# Substitutions in a minibinder against a dipteran 5-hydroxyisourate hydrolase

Target, 5-hydroxyisourate hydrolase from Diptera: MDVHQRYIIRVTTEPVSAPSSPSSSDMPSHKSLTISTHILDTSRGRAATNVPVTLFKLENDIWKQISQNVTNQDGRAPGLVPNGDLTVGLYKLHFDTAEYFKQTTTRFLYPFVEIVFNCDELGHYHIPLLLNPFGYSTYRGT

Starting binder: QGFNLDKLKKVMSPEEIKRLIPKLKAIRILLNEGEFNEEVAKHFDPILYKRFIKVFKITSLDELKEAVVELLKQ

Computed backbone of the complex, before any changes:
């Protein structure tokens, strides 16, 4: 089932909680905001390798690029969160799915997939992509 | 009680089984990495998940993993 579920964008109208200013210069034990993904090709039953993935954050109505990586043999893109403190807000992952399907001369519908999600509190956000040539599904994973 | 391929073949055609293989391989990856649960299953094949529970009386993720492994050996 590559599903007939629609991609659901959860956008909140509630104010995004601003991080509290730290009272000292070094608070590494505080919760951080981290983002990860995992791409599986459900039409072949394997990880989707060599897929370019770009992470953006919405700032002042502009999508600012945070990082770009390519999925490894496990279908993961380590290093999406650079060494630094991501803040709460709206993020977008861009998956260059055309680059993936061209590797095997596969007909496909989606030249890229973009997933916008709201990180309204600190914590870990795992956003997998289940991908086939004519459909995809996403969810918040673990 | 346990997974049995002959029992599966009585309820599923060869074409249905063939179409499931890639999905079962993807499920196996997620199970091996601790990334599969009931919420995730909704994004695969809800009828497949219900069929496994009902027909094979699978009551846990460990039993599901064993069934997936056995099916993929075929």
């Amino acid at each position: 089932m590559d599903v007939h579920q629609r991609y659901i964008i959860r956008v909140t109208t509630e104010p995004v909680s601003a991080p509290s200013s730290p009272s000292s210069s070094d608070m590494p034990s505080h919760k951080s905001l981290t983002i990860s993904t995992h791409i599986l090709d459900t039409s072949r039953g394997r990880a989707a390798t060599n897929v370019p993935v770009t992470l953006f954050k919405l700032e002042n109505d502009i999508w600012k690029q945070i990082s770009q990586n390519v999925t490894n043999q496990d279908g993961r893109a380590p290093g999406l969160v650079p060494n630094g403190d991501l803040t709460v807000g709206l993020y977008k992952l861009h998956f260059d799915t055309a680059e993936y399907f061209k590797q095997t001369t596969t007909r496909f519908l989606y030249p890229f997939v973009e997933i916008v999600f709201n990180c309204d509190e600190l914590g870990h956000y795992h956003i997998p992509l289940l991908l086939n040539p004519f459909g995809y599904s996403t969810y918040r994973g673990t | 009680q346990g997974f049995n391929l002959d029992k599966l073949k009585k309820v599923m055609s060869p074409e249905e089984i063939k179409r499931l293989i890639p999905k079962l391989k993807a499920i196996r990856i997620l199970l091996n990495e601790g990334e599969f649960n009931e919420e995730v299953a909704k994004h695969f094949d809800p009828i497949l998940y219900k069929r496994f529970i009902k027909v094979f009386k699978i009551t846990s993720l460990d039993e599901l993993k064993e069934a997936v492994v056995e099916l993929l050996k075929q």

All structures and outcomes described here were computed, and none was confirmed by experiment.

## Helices 2 and 3 of the binder

Changing proline 22 to alanine, in binder helix 2, gave a variant that outperformed the starting design in silico. Proline had rested against Ser43 and Arg44 in a target loop, whereas alanine kept only Arg44, and the binder's Glu35 lost a hydrogen bond to target His126. These losses did not account for the gain, which may have come from alanine's greater preference for helices. This variant became the parent sequence, the basis for further substitutions.

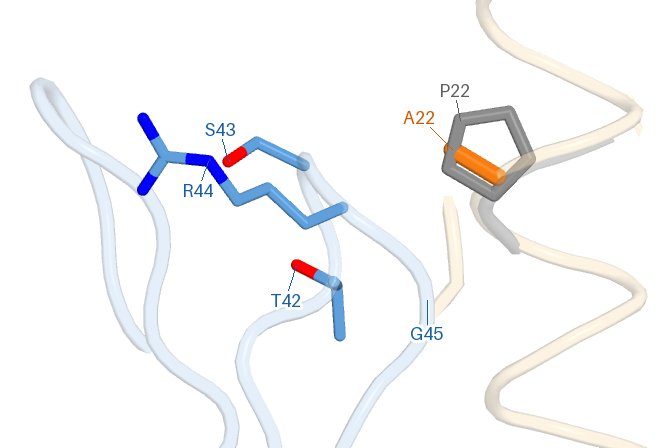
Proline 22 to alanine near target Ser43 and Arg44, with the old side chain in gray, the new one in orange and target residues in blue. Only one of the repeated predictions is pictured each time, with dashes for its possible hydrogen bonds; a bond that most other predictions lack is treated as absent in the text.

With histidine 43 changed to lysine in helix 3, the binder was far less likely to bind, by the model. Histidine had hydrogen-bonded to target Ser137 and lain against both it and Tyr139. Lysine touched these residues and target Leu130 but made no hydrogen bond, and the binder shifted. A flexible, charged chain probably substituted poorly for the compact polar ring, and His43 was retained.

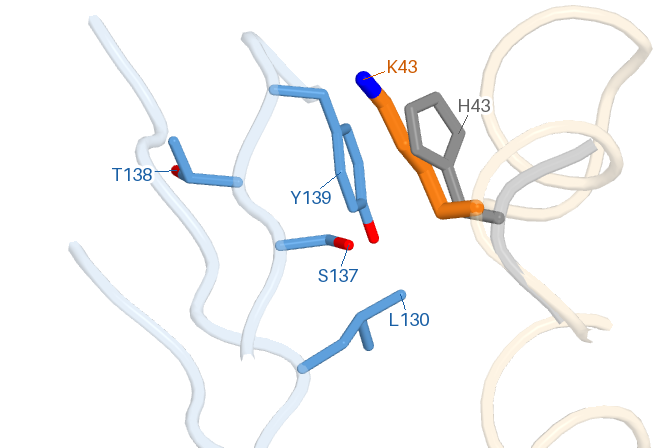
Histidine 43 to lysine beside target Leu130, Ser137 and Tyr139, with the old binder laid onto the new pose.

The substitution of isoleucine 29 to leucine, in helix 2, was inferior by the score. Isoleucine had contacted both Leu40 and Arg46 on the target's strands, but leucine reached only Arg46. Since the two side chains are isomers, the position of the branch likely determined whether the hydrophobic contact with Leu40 could form. The parent sequence stayed as it was.

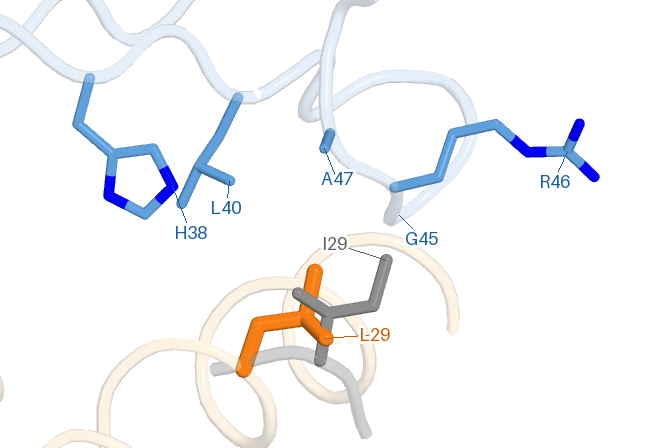
Isoleucine 29 to leucine near target Leu40 and Arg46.

The reverse exchange at the next position, leucine 30 to isoleucine, underperformed by a wide margin in silico. Leu30 had sat against target Leu40, and the variant could not be placed reliably on the target. No new contacts could therefore be read, but the result suggested that this site depended on leucine's shape as well as its hydrophobicity. Leucine was kept.

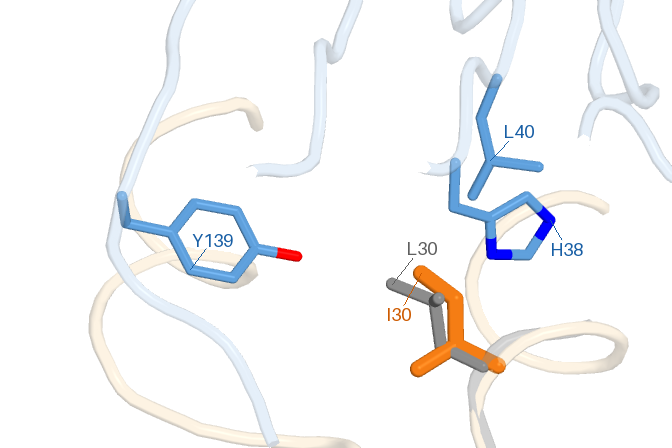
Leucine 30 to isoleucine near target His38, Leu40 and Tyr139, with the variant laid onto the earlier design's pose.

A variant combining alanine 22 to arginine with histidine 43 to threonine was far inferior by the score and was dropped. Its position on the target was uncertain. Arginine would have brought a positive charge near target Arg44, and threonine may have been too short to replace histidine against target Ser137 and Tyr139. Either change, or both, could have been responsible.

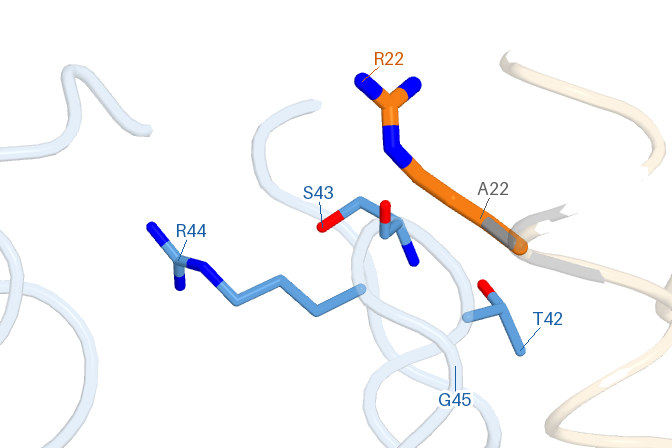
Alanine 22 to arginine near target Ser43 and Arg44, with the variant laid onto the earlier design's pose.

## Helix 2 and the binder's loops

Lysine 23 to glutamine and glutamate 33 to serine, made together in helix 2, left the binder more likely to bind, by the model. Position 23 only grazed target Thr42 before and after. Serine gave up the glutamate's salt bridge to target Arg76 and remained in marginal contact with it. Elsewhere in the binder, Glu35 regained its hydrogen bond to target His126, and Phe44 lost a contact with target Thr42. Removing a neighboring negative charge may have let Glu35 settle better, although neither substitution was tested alone. Both were carried into the new parent sequence.

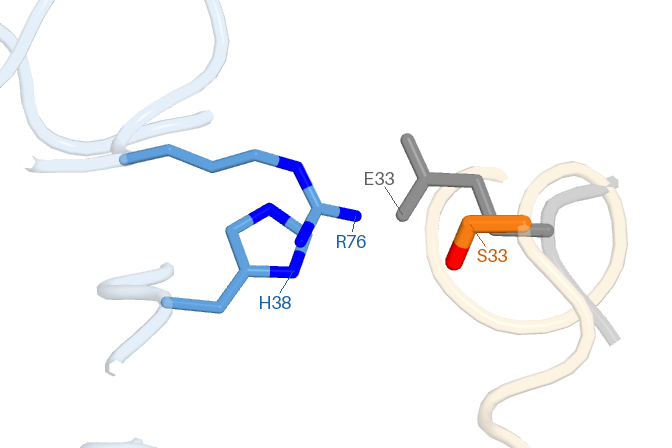
Glutamate 33 to serine near target His38 and Arg76.

Pairing alanine 22 to tyrosine with phenylalanine 44 to leucine produced a variant that underperformed the parent sequence in silico. Tyrosine added target Ser43 to the existing Arg44 contact. Leucine, in the loop after helix 3, kept the contact with target Leu130 and added Thr42. The binder also moved, so the extra contacts may have come at the expense of the overall fit. The cost could not be assigned to either substitution, and neither was kept.

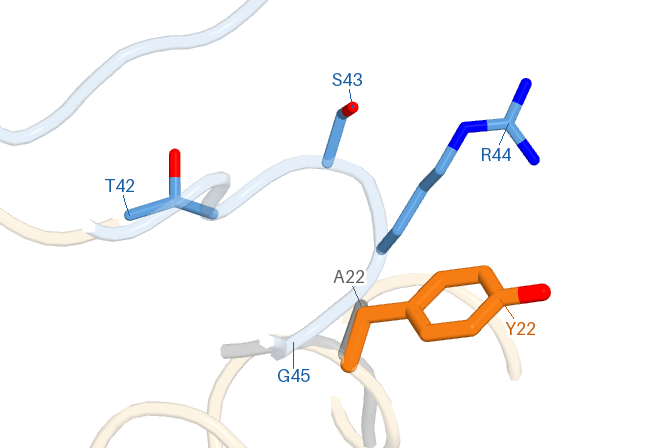
Alanine 22 to tyrosine near target Ser43 and Arg44.

By the model, the variant carrying serine 33 to aspartate and phenylalanine 44 to glutamate was much less likely to bind. Aspartate restored a salt bridge to target Arg76. Glutamate left target Leu130 and instead hydrogen-bonded to Thr42 and Asn132. In the altered pose, binder Leu30 reached target Leu130, while binder His43 no longer lay against target Tyr139. The new polar bonds plausibly failed to offset the lost aromatic contacts, but the two substitutions were not separated. The pair was discarded.

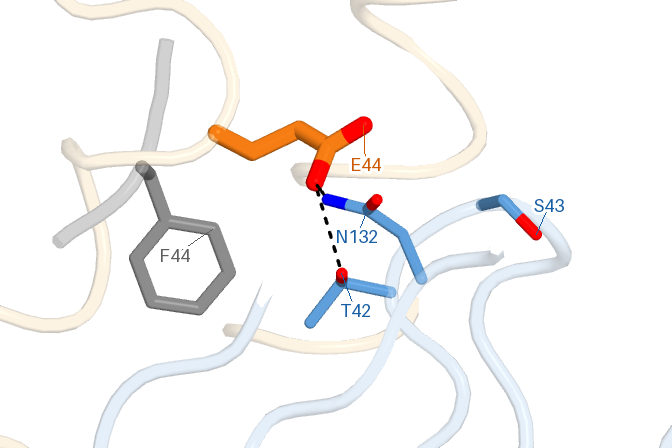
Phenylalanine 44 to glutamate near target Thr42 and Asn132, with the old binder laid onto the new pose.

Glutamate 35 to isoleucine, in the loop after helix 2, was greatly inferior by the score. The glutamate had formed hydrogen bonds to target His38 and His126 and a salt bridge to Arg76. A hydrocarbon side chain can supply none of these, which probably explained why the modelled complex had no dependable arrangement. Glu35 remained in the parent sequence.

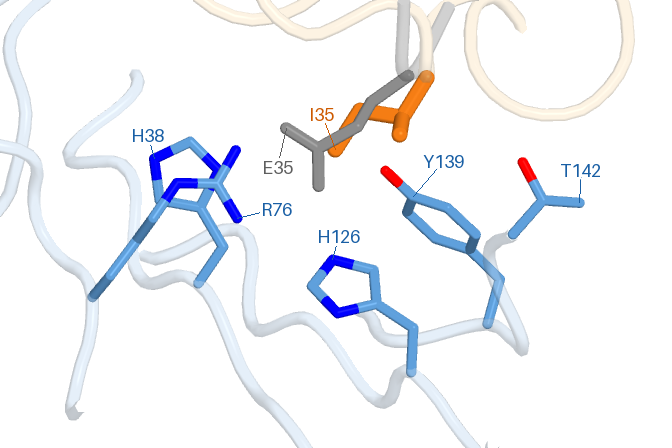
Glutamate 35 to isoleucine near target His38, Arg76 and His126, with target Tyr139 and Thr142 also drawn.

## Helices 3 and 4 and the contact with target Gly45

In helix 3, changing valine 40 to tyrosine made the binder far less likely to bind, by the model. Both side chains met target Tyr139, but with tyrosine the binder was displaced and its Phe44 picked up target Thr42. The larger ring may have needed more room than was available beside Tyr139. Valine was retained.

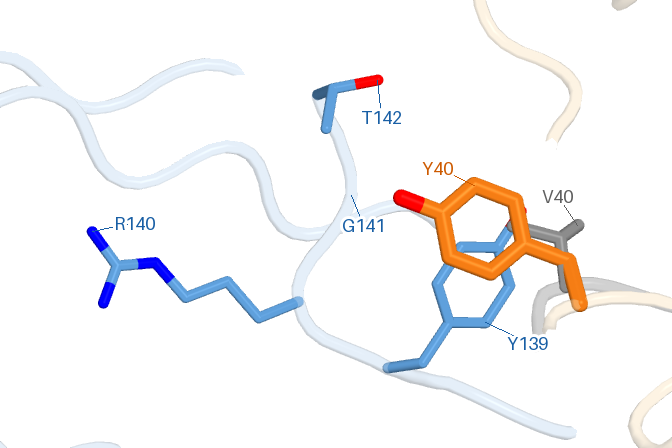
Valine 40 to tyrosine beside target Tyr139, Arg140, Gly141 and Thr142.

A charge reversal in helix 4, lysine 50 to glutamate, performed about as well as the parent sequence in silico. Neither side chain made a persistent contact with the target, which was consistent with charge mattering little here, although the pose did move. The substitution was not adopted.

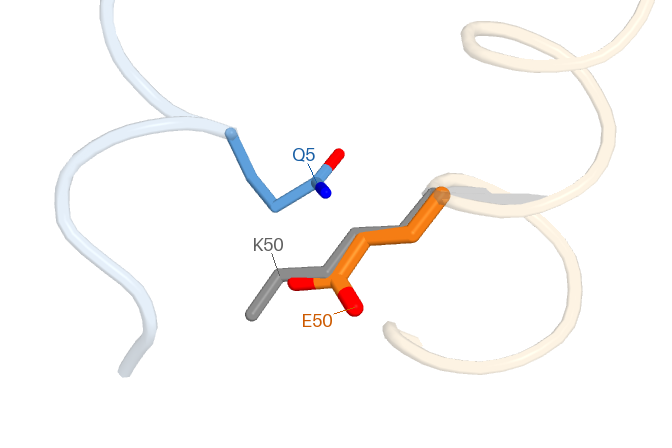
Lysine 50 to glutamate with target Gln5, showing the old binder laid onto the new pose.

The combination of lysine 25 to arginine and histidine 43 to arginine was inferior by the score. In helix 2, Arg25 lay against target Gly45 as lysine had. Arg43 touched target Leu130, Ser137 and Tyr139 but lacked the hydrogen bond to Ser137, repeating the pattern seen with lysine at this position. That loss was a plausible cause, though an effect of Arg25 could not be excluded. The parent sequence was unchanged.

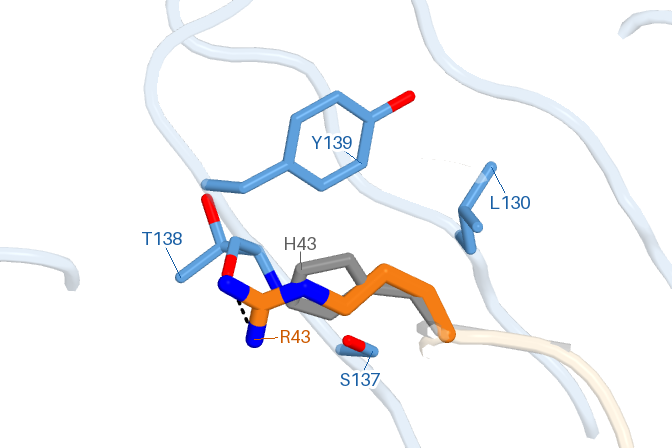
Histidine 43 to arginine beside target Leu130, Ser137 and Tyr139.

## Helix 2, its adjoining loop and helix 5

When alanine 26 to glutamate was combined with glutamate 35 to glutamine, the variant underperformed severely in silico. No reliable placement on the target emerged. Ala26, in helix 2, had lightly brushed target Leu40, Thr42 and Gly45, where a longer, charged side chain might have crowded the surface. Glutamine at position 35 could still form hydrogen bonds in principle, but lacked the charge for a salt bridge with target Arg76. The two effects could not be distinguished, and both substitutions were set aside.

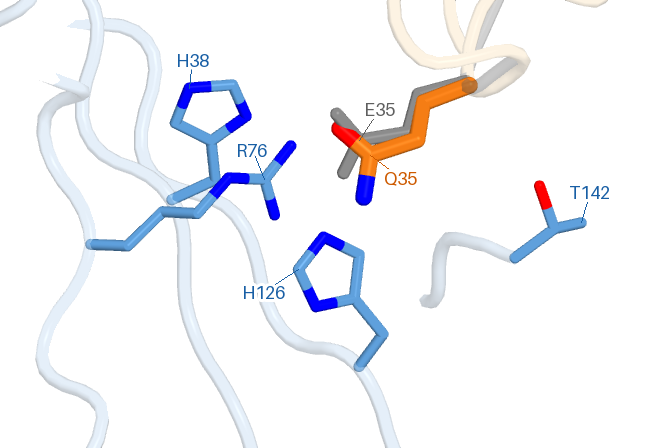
Glutamate 35 to glutamine near target His38, Arg76 and His126, with the variant laid onto the earlier design's pose.

The model rated the variant with leucine 30 changed to arginine as much less likely to bind. Arginine kept the contact with target Leu40 and hydrogen-bonded to target Tyr139 and His38, including the backbone of the latter. The binder shifted, bringing its Ala22 against target Ser43 and its Ala26 against target Thr42. Despite the added contacts, a long, charged side chain apparently fitted worse than leucine, and it was not kept.

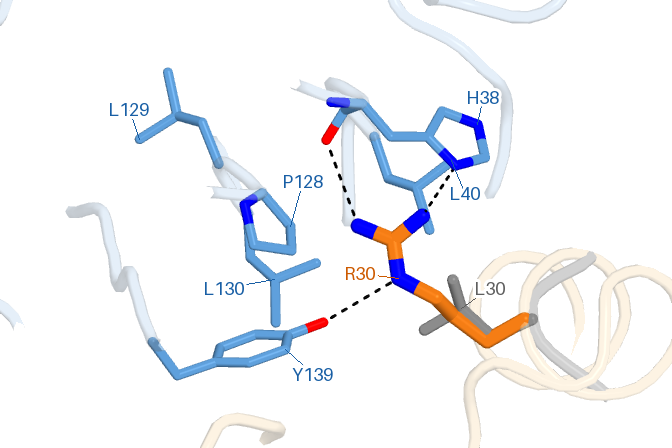
Leucine 30 to arginine near target His38, Leu40 and Tyr139, with the old binder laid onto the new pose.

Leucine 31 to phenylalanine, also in helix 2, was roughly equivalent to the parent sequence by the score. Neither residue engaged the target consistently, which may explain why the extra bulk was tolerated. The pose changed and binder Ala22 gained a contact with target Ser43, without evident benefit. Leu31 stayed.

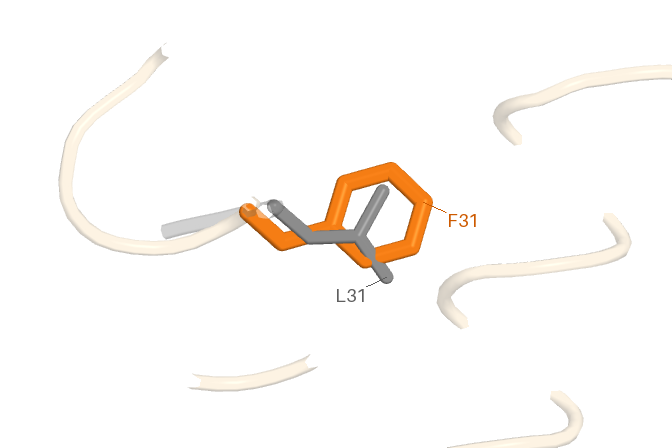
Leucine 31 to phenylalanine, with the old binder laid onto the new pose and no target residue close enough to be drawn.

In helix 5, leucine 71 to isoleucine left the binder about as likely to bind, by the model. The position had no lasting contact with the target in either form. The same exchange had been very costly at position 30, suggesting that branching mattered mainly where the side chain met the target. This variant was not taken forward.

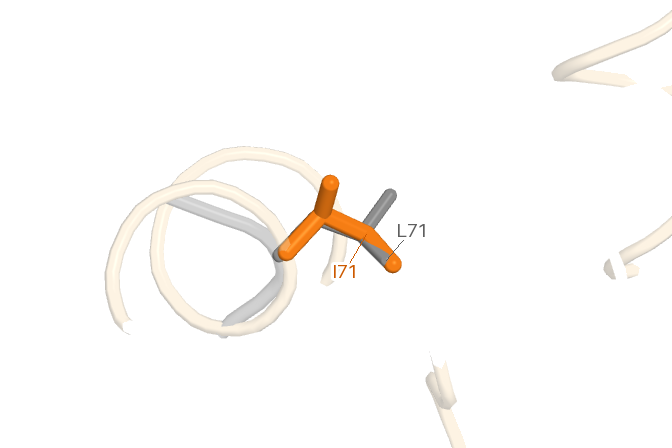
Leucine 71 to isoleucine, with no target residue close enough to be drawn.

Changing leucine 30 to glutamate gave a variant far inferior by the score. Glutamate still touched target Leu40 and added a hydrogen bond to His38. The binder moved, with its Gln23 hydrogen-bonding to the backbone of target Thr42 and its Phe44 touching the same residue. Isoleucine, arginine and glutamate had thus all fared much worse here, implying a need for both the shape and the nonpolar character of leucine. Leu30 was retained.

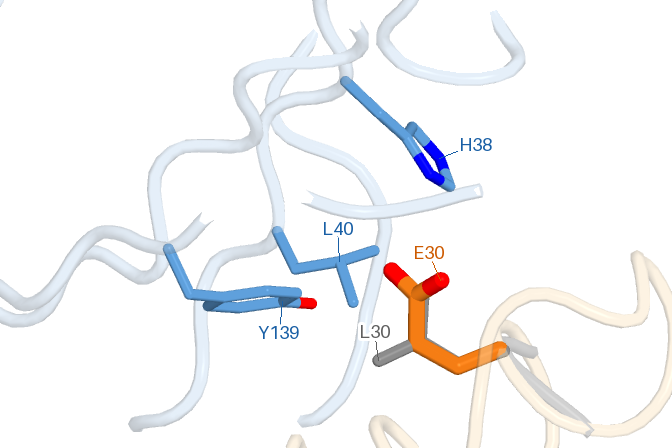
Leucine 30 to glutamate near target His38, Leu40 and Tyr139, with the old binder laid onto the new pose.

## The resulting design and the target's preferences

The best design carried proline 22 to alanine, lysine 23 to glutamine and glutamate 33 to serine. It far outperformed the starting design in silico, and its interface was predicted with confidence.

Its sequence was: QGFNLDKLKKVMSPEEIKRLIAQLKAIRILLNSGEFNEEVAKHFDPILYKRFIKVFKITSLDELKEAVVELLKQ

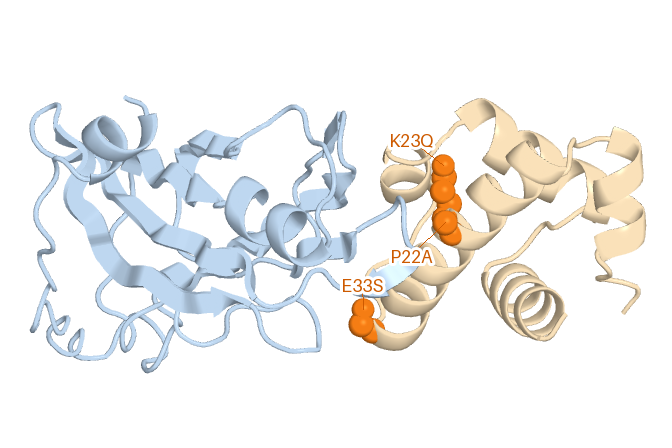
The whole final complex, with the target in pale blue, the binder in pale orange and the side chains that differ from the start as orange spheres.

The predictions favored closely fitting nonpolar side chains: Ile29 against target Leu40 and Arg46, Leu30 against target Leu40, and the small Val40 against target Tyr139. Among polar groups, they favored glutamate at binder position 35, facing target His38, Arg76 and His126, and histidine at position 43, hydrogen-bonded to target Ser137 and resting on Tyr139. Alanine was preferred to proline at position 22, beside target Arg44. Binder Lys25 against target Gly45, Phe44 against target Leu130 and the small Ala26 were also retained, although these were altered only in pairs. Neutral residues at positions 23 and 33 were favored together, so a salt bridge from position 33 appeared dispensable.

The predictions argued against changing the branching at binder positions 29 and 30, placing a charge at 30, enlarging 40, removing the carboxylate at 35, or putting a long basic side chain at 43. The substitutions tried at positions 31, 50 and 71, without steady target contact, made little difference. Added hydrogen bonds or contacts did not in themselves improve predicted binding, and they repeatedly accompanied a shifted pose and a poorer outcome.